The target, a bacterial four helix bundle protein: METVKSYRDLKVWQRAMDLAVAAYELTRGFPRDEQFGLTSQIRRATVSTAANIAEGYGRSTKGAYLSFLRIAQGSLKEVETHLILATRVSVCTETATKPLLEETDELGRMLRALIVRLEQHVDR

The starting binder, a nanobody: QVQLVESGGGLVQAGGSLRLSCAASGRTFSGRTMAWFRQAPGKEREFVAAVNAGGITNYADSVKGRFTISRDNAKNTVFLQMNSLKPEDTAVYYCAASILLYPSVSPSRYQYWGQGTQVTVSS

Modelled complex:
């Protein structure tokens, strides 16, 4: 039996959800032949970022929580890579991806700060 | 880091006009939905107006026909032209930015906020 605060109260989770919504908005404008390509990959990675934050929050140990947060970091780097690629192959404009790339960067800093905080408590 | 800086607030008589400006630092804000919110003492932050990157606007009913939101994407600046001001418009006005396309009335949909500028409308 575990005492649970809602992961929905976490700012990092809320920002990850906003990024996912923005990615859905962006990829609705992608060409149909990207339906199983960049559209699918970007959406999956943004959803995975938020989902892994939520999954880690529900775990009973700091080690498990850290493990899921690191998975979320990986998913976020995948989002960044796919957004940059989408611009380079002219699937969307740099102007359209710029706010999402800025948000992935900010979210990455938030995730790193949380991980460092948790690692400090573990190291004691 | 992203900063929004409001200006143009001040004291004005009822019926008067003011123009608020919000400058976004850096060109990294292109493509964002920009909004104005306001907060009077003892009240919750209230939606005023928003404009998305495509120019779609949304206004609170209390300001329709009196206030106009506009944006200058070249200068990364959003404006709020406030006409026919009333004492009820007295508040701190906040600029906000969102990565979402819909010009939402909800403060929770905006990720970045300015520090606010005071508008006081005297009778």
């Amino acid at each position: 039996m575990e005492t649970v605060k809602s992961y929905r109260d976490l700012k990092v989770w809320q920002r990850a959800m906003d990024l996912a919504v923005a990615a859905y908005e962006l990829t609705r404008g992608f060409p149909r032949d990207e339906q199983f390509g960049l559209t699918s990959q970007i959406r999956r990675a943004t959803v995975s970022t938020a989902a892994n934050i939520a999954e880690g929050y529900g775990r009973s140990t700091k080690g498990a929580y850290l493990s899921f947060l690191r998975i979320a970091q990986g998913s976020l780097k995948e989002v960044e890579t796919h957004l940059i690629l989408a611009t380079r192959v002219s699937v969307c404009t740099e102007t359209a991806t710029k706010p999402l790339l800025e948000e992935t960067d900010e979210l990455g800093r938030m995730l790193r700060a949380l991980i460092v905080r948790l690692e400090q408590h573990v190291d004691r | 880091q992203v900063q929004l800086v409001e200006s143009g607030g001040g004291l004005v008589q009822a019926g008067g006009s003011l123009r608020l400006s919000c400058a976004a630092s850096g060109r990294t804000f292109s493509g964002r939905t920009m909004a104005w919110f306001r907060q009077a003492p003892g009240k919750e932050r209230e939606f005023v107006a928003a404009v998305n990157a495509g120019g779609i606007t949304n206004y609170a009913d209390s300001v329709k026909g009196r206030f106009t939101i506009s944006r200058d994407n070249a200068k990364n600046t959003v404006f709020l032209q406030m006409n026919s001001l009333k004492p009820e418009d007295t508040a701190v006005y906040y600029c906000a930015a969102s990565i979402l396309l819909y010009p939402s009335v909800s403060p929770s949909r905006y990720q970045y906020w300015g520090q606010g500028t005071q508008v006081t409308v005297s009778s």

The site spans two helical stretches of the target. One presents a nonpolar patch, Val21 and Ala22, among the charged Arg15, Asp18 and Glu25; the other presents Lys98, Pro99, Glu102 and Glu103. The binder's CDR3 loop covers the first and reaches target Glu103, while its CDR1 loop meets the second.

Residues are numbered sequentially along each chain, without an antibody scheme. Each step makes substitutions in the reference, the best binder so far. All structures and outcomes here are computed, and none is confirmed by experiment.

## Step 1: position 111

The change is glutamine 111 to tyrosine, and the predicted hold on the target is neither tighter nor looser. In CDR3, Gln111 rests against target Arg15 and hydrogen-bonds to Asp18. Tyrosine keeps both contacts and adds packing against target Asp18 and Glu103. However, binder Ile99 leaves Asp18, and binder Tyr112 loses its hydrogen bonds to Arg15 and Glu103. Gains and losses may cancel, and the reference stays.

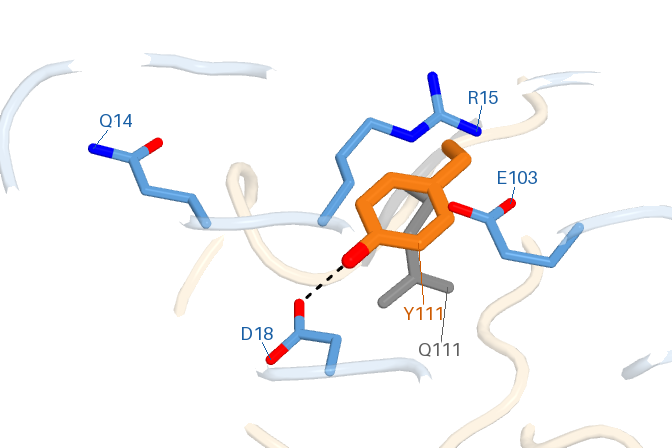
Glutamine 111 (gray) to tyrosine (orange), with target Arg15, Asp18 and Glu103 in blue. In every panel, a dashed line is a polar contact in that particular model; the description keeps to bonds found in a majority of the models.

## Step 2: positions 28 and 31

Threonine 28 to glutamate with glycine 31 to threonine is classed as affinity-reducing in the prediction. In CDR1, Thr28 lies against target Lys98 and hydrogen-bonds to Glu102, while Gly31 grazes target Pro99. The variant cannot be placed reliably, so its contacts are unknown. Glutamate might repel Glu102, or threonine might crowd Pro99.

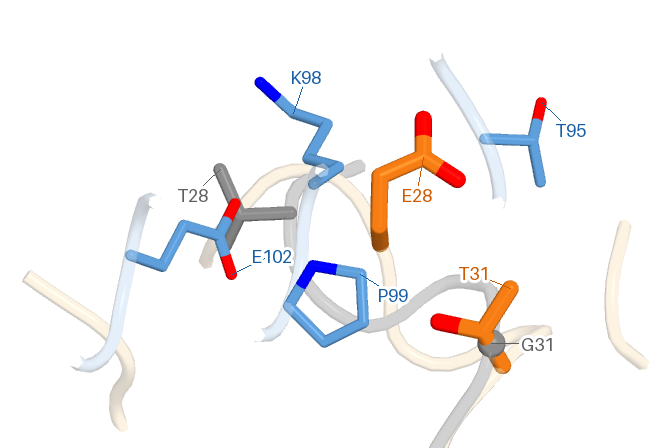
Threonine 28 to glutamate and glycine 31 to threonine, with target Lys98, Pro99 and Glu102.

## Step 3: positions 27 and 31

Arginine 27 to glutamine with glycine 31 to serine is expected to leave the nanobody binding less tightly. Binder Arg27 has no consistent target partner, Gly31 only brushes target Pro99, and the variant's placement is uncertain. These contacts do not explain the loss.

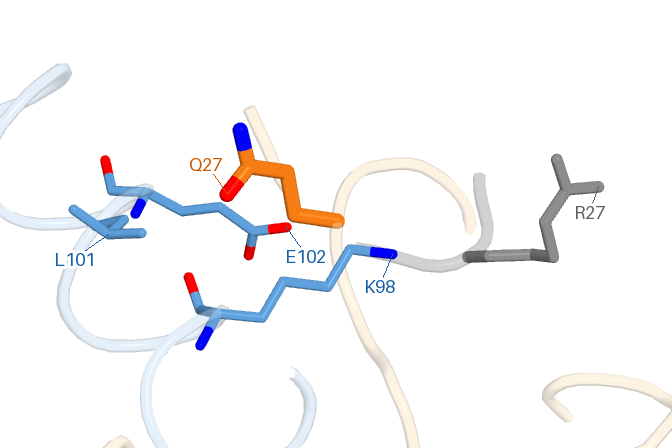
Arginine 27 to glutamine, overlaid on the reference pose, with target Lys98 and Glu102.

## Step 4: positions 100 and 108

Changing leucine 100 to phenylalanine and serine 108 to arginine loosens the predicted hold. In CDR3, Leu100 covers target Val21 and Ala22, and Ser108 skims target Asp18. No dependable arrangement emerges for the variant. Both replacements are bulkier, so either might crowd the helix.

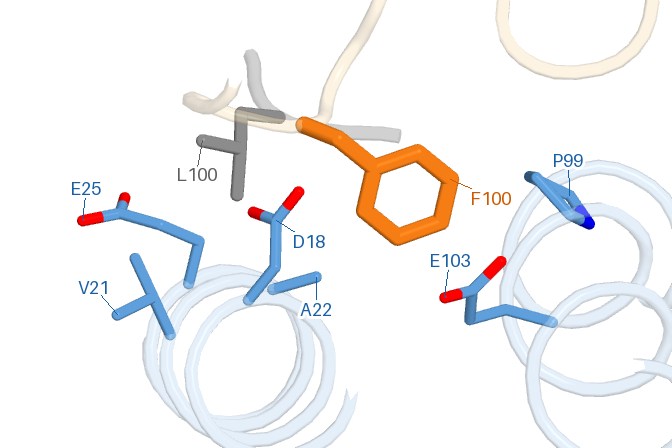
Leucine 100 to phenylalanine, with target Asp18, Val21 and Ala22.

## Step 5: positions 100 and 112

Leucine 100 to asparagine with tyrosine 112 to phenylalanine is computed to be affinity-reducing. The new contacts are unresolved, but chemistry suggests two costs. Asparagine offers a polar amide to nonpolar target Val21 and Ala22, and phenylalanine lacks the hydroxyl with which binder Tyr112 presumably bonds to target Arg15 and Glu103.

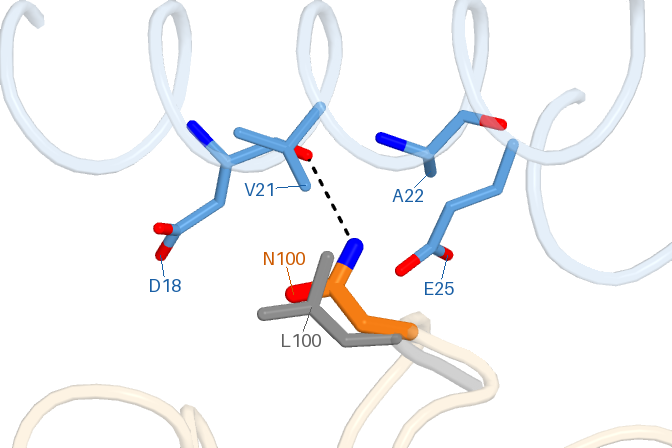
Leucine 100 to asparagine, with target Val21 and Ala22.

## Step 6: position 99

Isoleucine 99 to valine is predicted to leave the nanobody less tightly bound. Ile99, in CDR3, bridges the two helices by touching target Asp18, Ala22 and Glu103. Valine is one carbon smaller and may not fill that space, although the variant's geometry is too uncertain to show this.

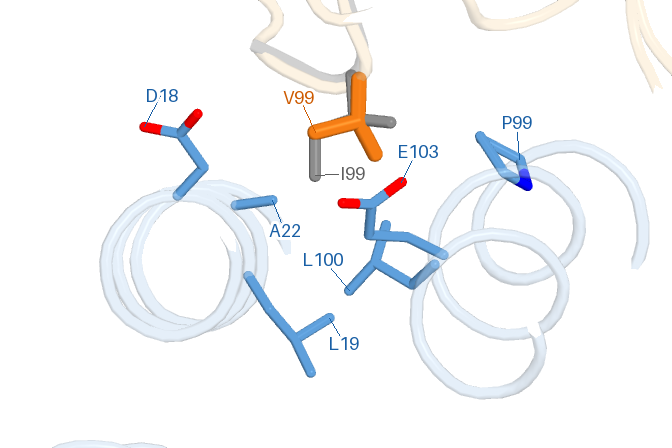
Isoleucine 99 to valine, with target Asp18, Ala22 and Glu103.

## Step 7: positions 100 and 101

With leucine 100 to phenylalanine and leucine 101 to tyrosine, the modelled hold is looser. Binder Leu100 sits on target Val21 and Ala22, while binder Leu101 leans on target Glu25 and makes a backbone hydrogen bond to it. The variant finds no clear position; adjacent aromatic rings may be too bulky here.

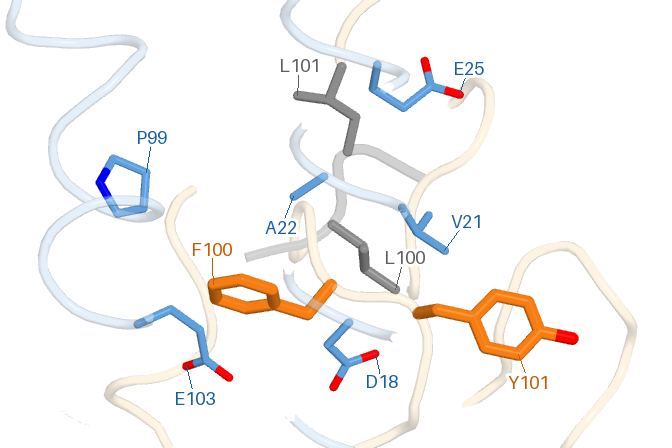
Leucine 100 to phenylalanine and leucine 101 to tyrosine, with target Val21, Ala22 and Glu25.

## Step 8: positions 29 and 101

Phenylalanine 29 to methionine with leucine 101 to aspartate is predicted to be affinity-reducing. The variant's contacts cannot be established, but aspartate would replace leucine's packing on target Glu25 with a like charge. Binder Phe29 makes no stable target contact, though it may support CDR1 from within.

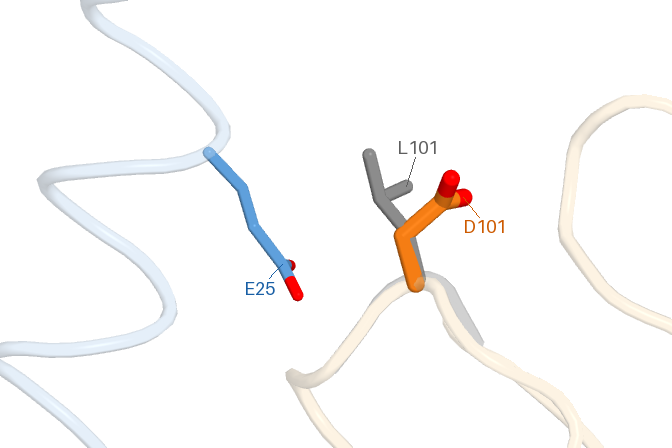
Leucine 101 to aspartate, with target Glu25.

## Step 9: position 100

Leucine 100 to isoleucine is expected to leave the nanobody binding more tightly, and this variant becomes the reference. The side chain keeps target Val21 and trades Ala22 for Asp18, while binder Tyr102 gains a backbone hydrogen bond to target Glu25. Different branching, at the same size and nonpolar character, may let the loop settle more favorably.

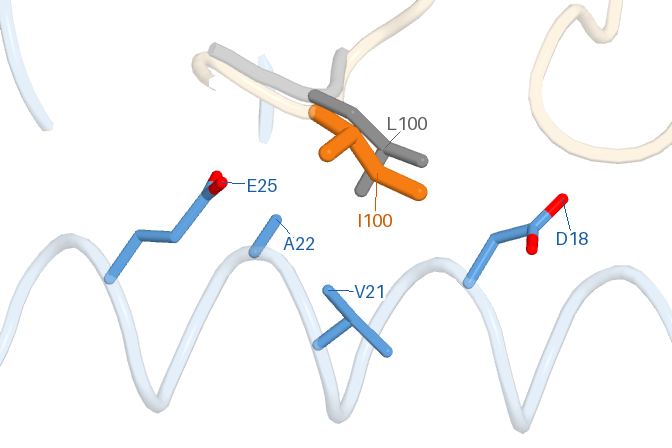
Leucine 100 to isoleucine, with target Asp18, Val21, Ala22 and Glu25.

## Step 10: positions 30 and 32

Changing serine 30 to aspartate and arginine 32 to tyrosine tightens the predicted hold, and both are carried forward. In CDR1, Ser30 rests on target Lys98, whereas Asp30 only grazes it and target Thr95. Tyr32 keeps arginine's contact with target Pro99 and replaces the salt bridge to Glu102 with packing and a hydrogen bond.

Binder Thr28 gains a backbone hydrogen bond to Lys98, while binder Arg27 loses one to the backbone of Glu102. A ring with a polar tip plausibly suits a proline beside a glutamate, but neither substitution is tested alone.

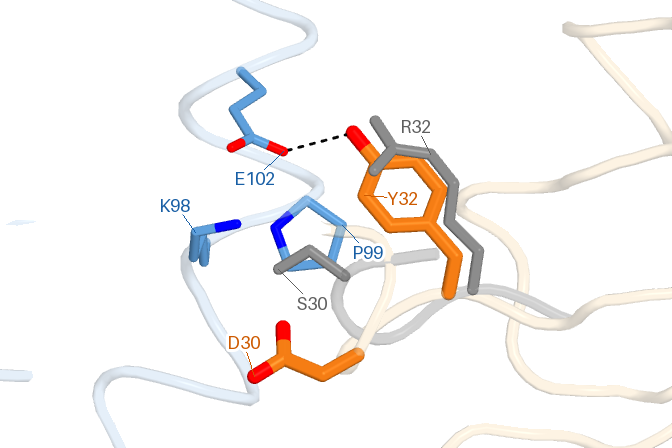
Arginine 32 to tyrosine and serine 30 to aspartate, with target Lys98, Pro99 and Glu102.

## Step 11: positions 100 and 111

Isoleucine 100 to leucine with glutamine 111 to tyrosine is computed to be affinity-enhancing, giving a new reference. Leu100 regains target Ala22 while keeping Asp18 and Val21. Tyr111 retains glutamine's contacts and adds packing on target Asp18 and Glu103.

Binder Arg109 now also lies against Asp18, and binder Arg27 is no longer near the like charge of the target's own Arg109. Binder Ile99 loses Asp18, and binder Tyr112 its bond to target Arg15. Tyr111 is neutral in step 1 and leucine trails isoleucine in step 9, so their value appears to depend on the surrounding sequence, perhaps the altered CDR1.

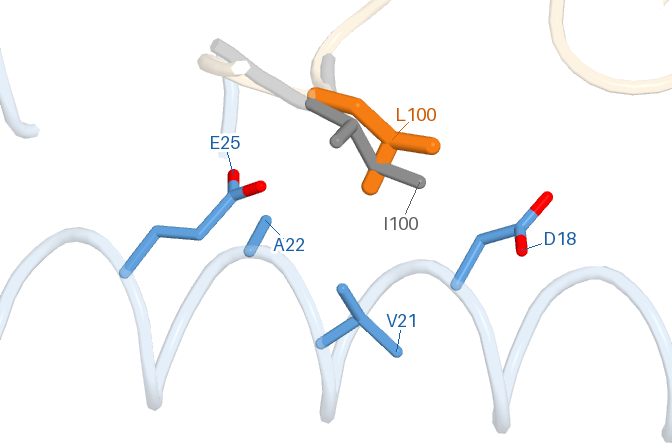
Isoleucine 100 to leucine, with target Asp18, Val21 and Ala22.

## Step 12: positions 31 and 111

Glycine 31 to tyrosine with tyrosine 111 to valine is predicted to leave the nanobody binding far less tightly. No trustworthy complex emerges. Valine is probably too short to replace tyrosine against target Arg15, Asp18 and Glu103, and its side chain cannot hydrogen-bond. A ring may also fit poorly where Gly31 skims target Thr95 and Pro99.

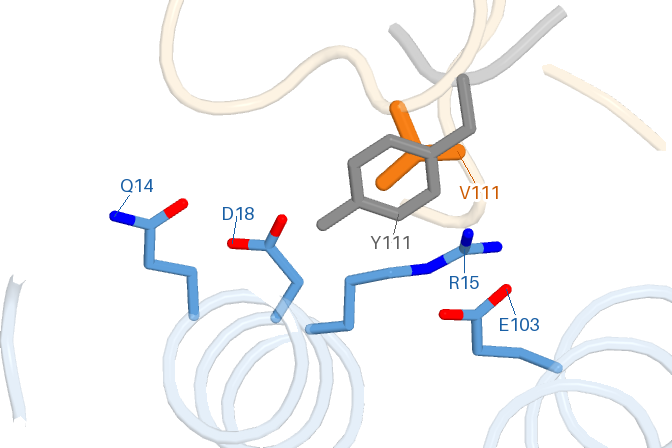
Tyrosine 111 to valine, with target Arg15, Asp18 and Glu103.

## Step 13: positions 32 and 99

With tyrosine 32 to methionine and isoleucine 99 to lysine, the modelled hold is far looser. The variant's position is uncertain. Methionine lacks the hydroxyl that Tyr32 offers target Glu102, and lysine may bury a charge where Ile99 nestles among target Ala22, Pro99 and Glu103.

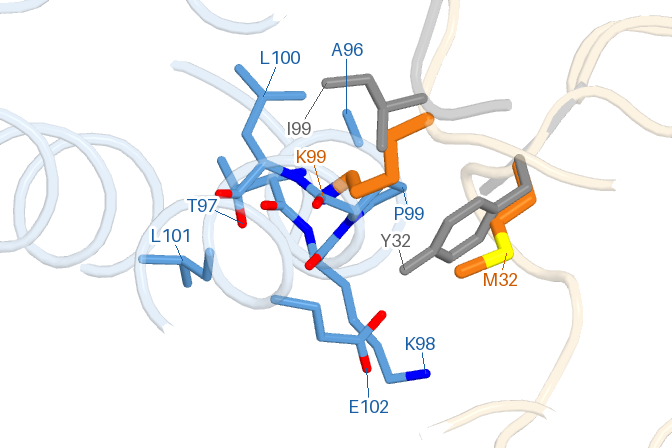
Isoleucine 99 to lysine and tyrosine 32 to methionine, overlaid on the reference pose, with target Pro99 and Glu102.

## Step 14: position 28

Threonine 28 to isoleucine is predicted to be strongly affinity-reducing. Thr28 makes a backbone hydrogen bond to target Lys98, while the contacts of Ile28 cannot be assigned. Isoleucine has the same backbone, so that bond alone does not explain the loss. A small, uncharged polar side chain may best suit this charged edge, which would also fit step 2.

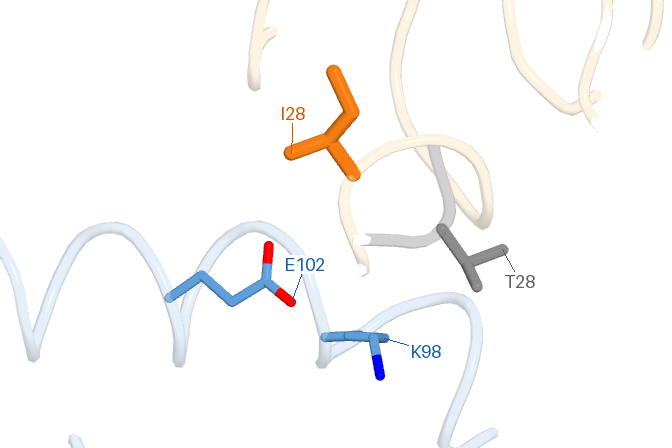
Threonine 28 to isoleucine, with target Lys98 and Glu102.

## Step 15: positions 32 and 101

Tyrosine 32 to arginine with leucine 101 to tyrosine is expected to leave the nanobody much less tightly bound. Arg32 still touches target Pro99 and swaps the hydrogen bond to Glu102 for a salt bridge; Tyr101 preserves leucine's contacts with target Glu25. Binder Ile99 gains target Leu19, but binder Arg27 loses its salt bridge to Glu102. The arginines may compete for that glutamate, though the contacts hardly explain so large a loss.

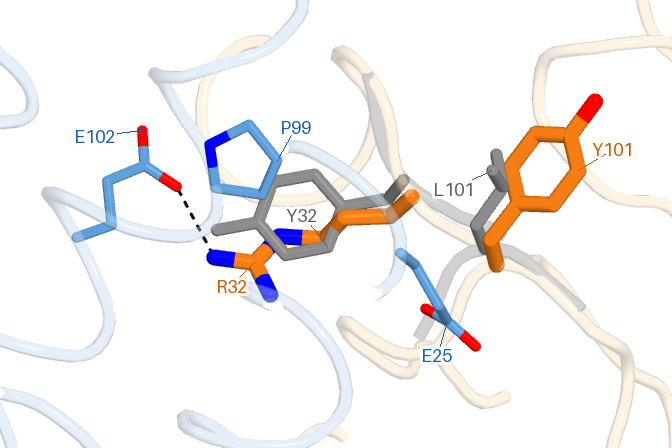
Tyrosine 32 to arginine and leucine 101 to tyrosine, with target Glu25, Pro99 and Glu102.

## Step 16: positions 31 and 32

Changing glycine 31 to serine and tyrosine 32 to valine greatly loosens the predicted hold. The variant has no well-defined placement. Valine cannot reproduce tyrosine's hydrogen bond to target Glu102 and may cover Pro99 less well. Gly31 scarcely meets the target, but may permit a loop shape that serine resists.

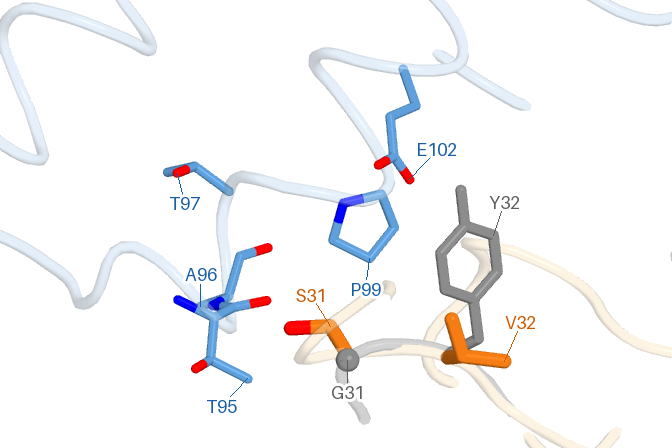
Tyrosine 32 to valine and glycine 31 to serine, overlaid on the reference pose, with target Thr95, Pro99 and Glu102.

## Step 17: positions 109 and 111

Arginine 109 to valine with tyrosine 111 to phenylalanine is computed to be strongly affinity-reducing. Binder Arg109 forms a salt bridge with target Asp18, which Val109 hardly reaches. Phe111 keeps the packing on target Arg15, Asp18 and Glu103 but loses the hydrogen bond to Asp18. Covering this carboxylate while removing its polar partners is probably costly, though the two effects cannot be separated.

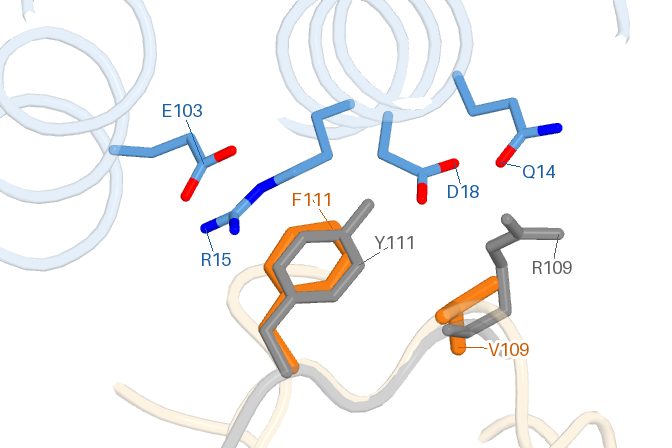
Tyrosine 111 to phenylalanine and arginine 109 to valine, with target Arg15, Asp18 and Glu103.

## The resulting design

The best design overall comes from step 11: QVQLVESGGGLVQAGGSLRLSCAASGRTFDGYTMAWFRQAPGKEREFVAAVNAGGITNYADSVKGRFTISRDNAKNTVFLQMNSLKPEDTAVYYCAASILLYPSVSPSRYYYWGQGTQVTVSS

It carries serine 30 to aspartate, arginine 32 to tyrosine and glutamine 111 to tyrosine. Its interface is modelled with confidence, and its predicted binding is far better than the starting design's.

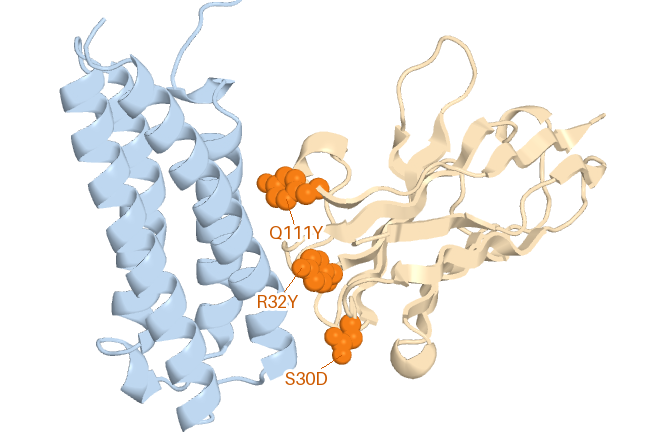
The final complex, with the target pale blue, the binder pale orange and the side chains that differ from the start as orange spheres.

In the binder's CDR3, the predictions favor medium-sized aliphatic side chains: isoleucine at 99 between the helices, leucine or isoleucine at 100 over target Val21, and leucine at 101, where backbone bonds from 101 and 102 engage target Glu25. They also favor polar partners for target Asp18, supplied by binder Arg109 and Tyr111.

In CDR1, they favor Thr28 beside target Lys98, glycine at 31, and Tyr32 on target Pro99, sharing target Glu102 with binder Arg27.

The clearest things to avoid are shortening binder Ile99 to valine and replacing Thr28 with isoleucine. Paired substitutions argue more tentatively against aromatic, polar or charged side chains at binder positions 99 to 101, against replacing Gly31 or Tyr32, and against depriving target Asp18 of its partners.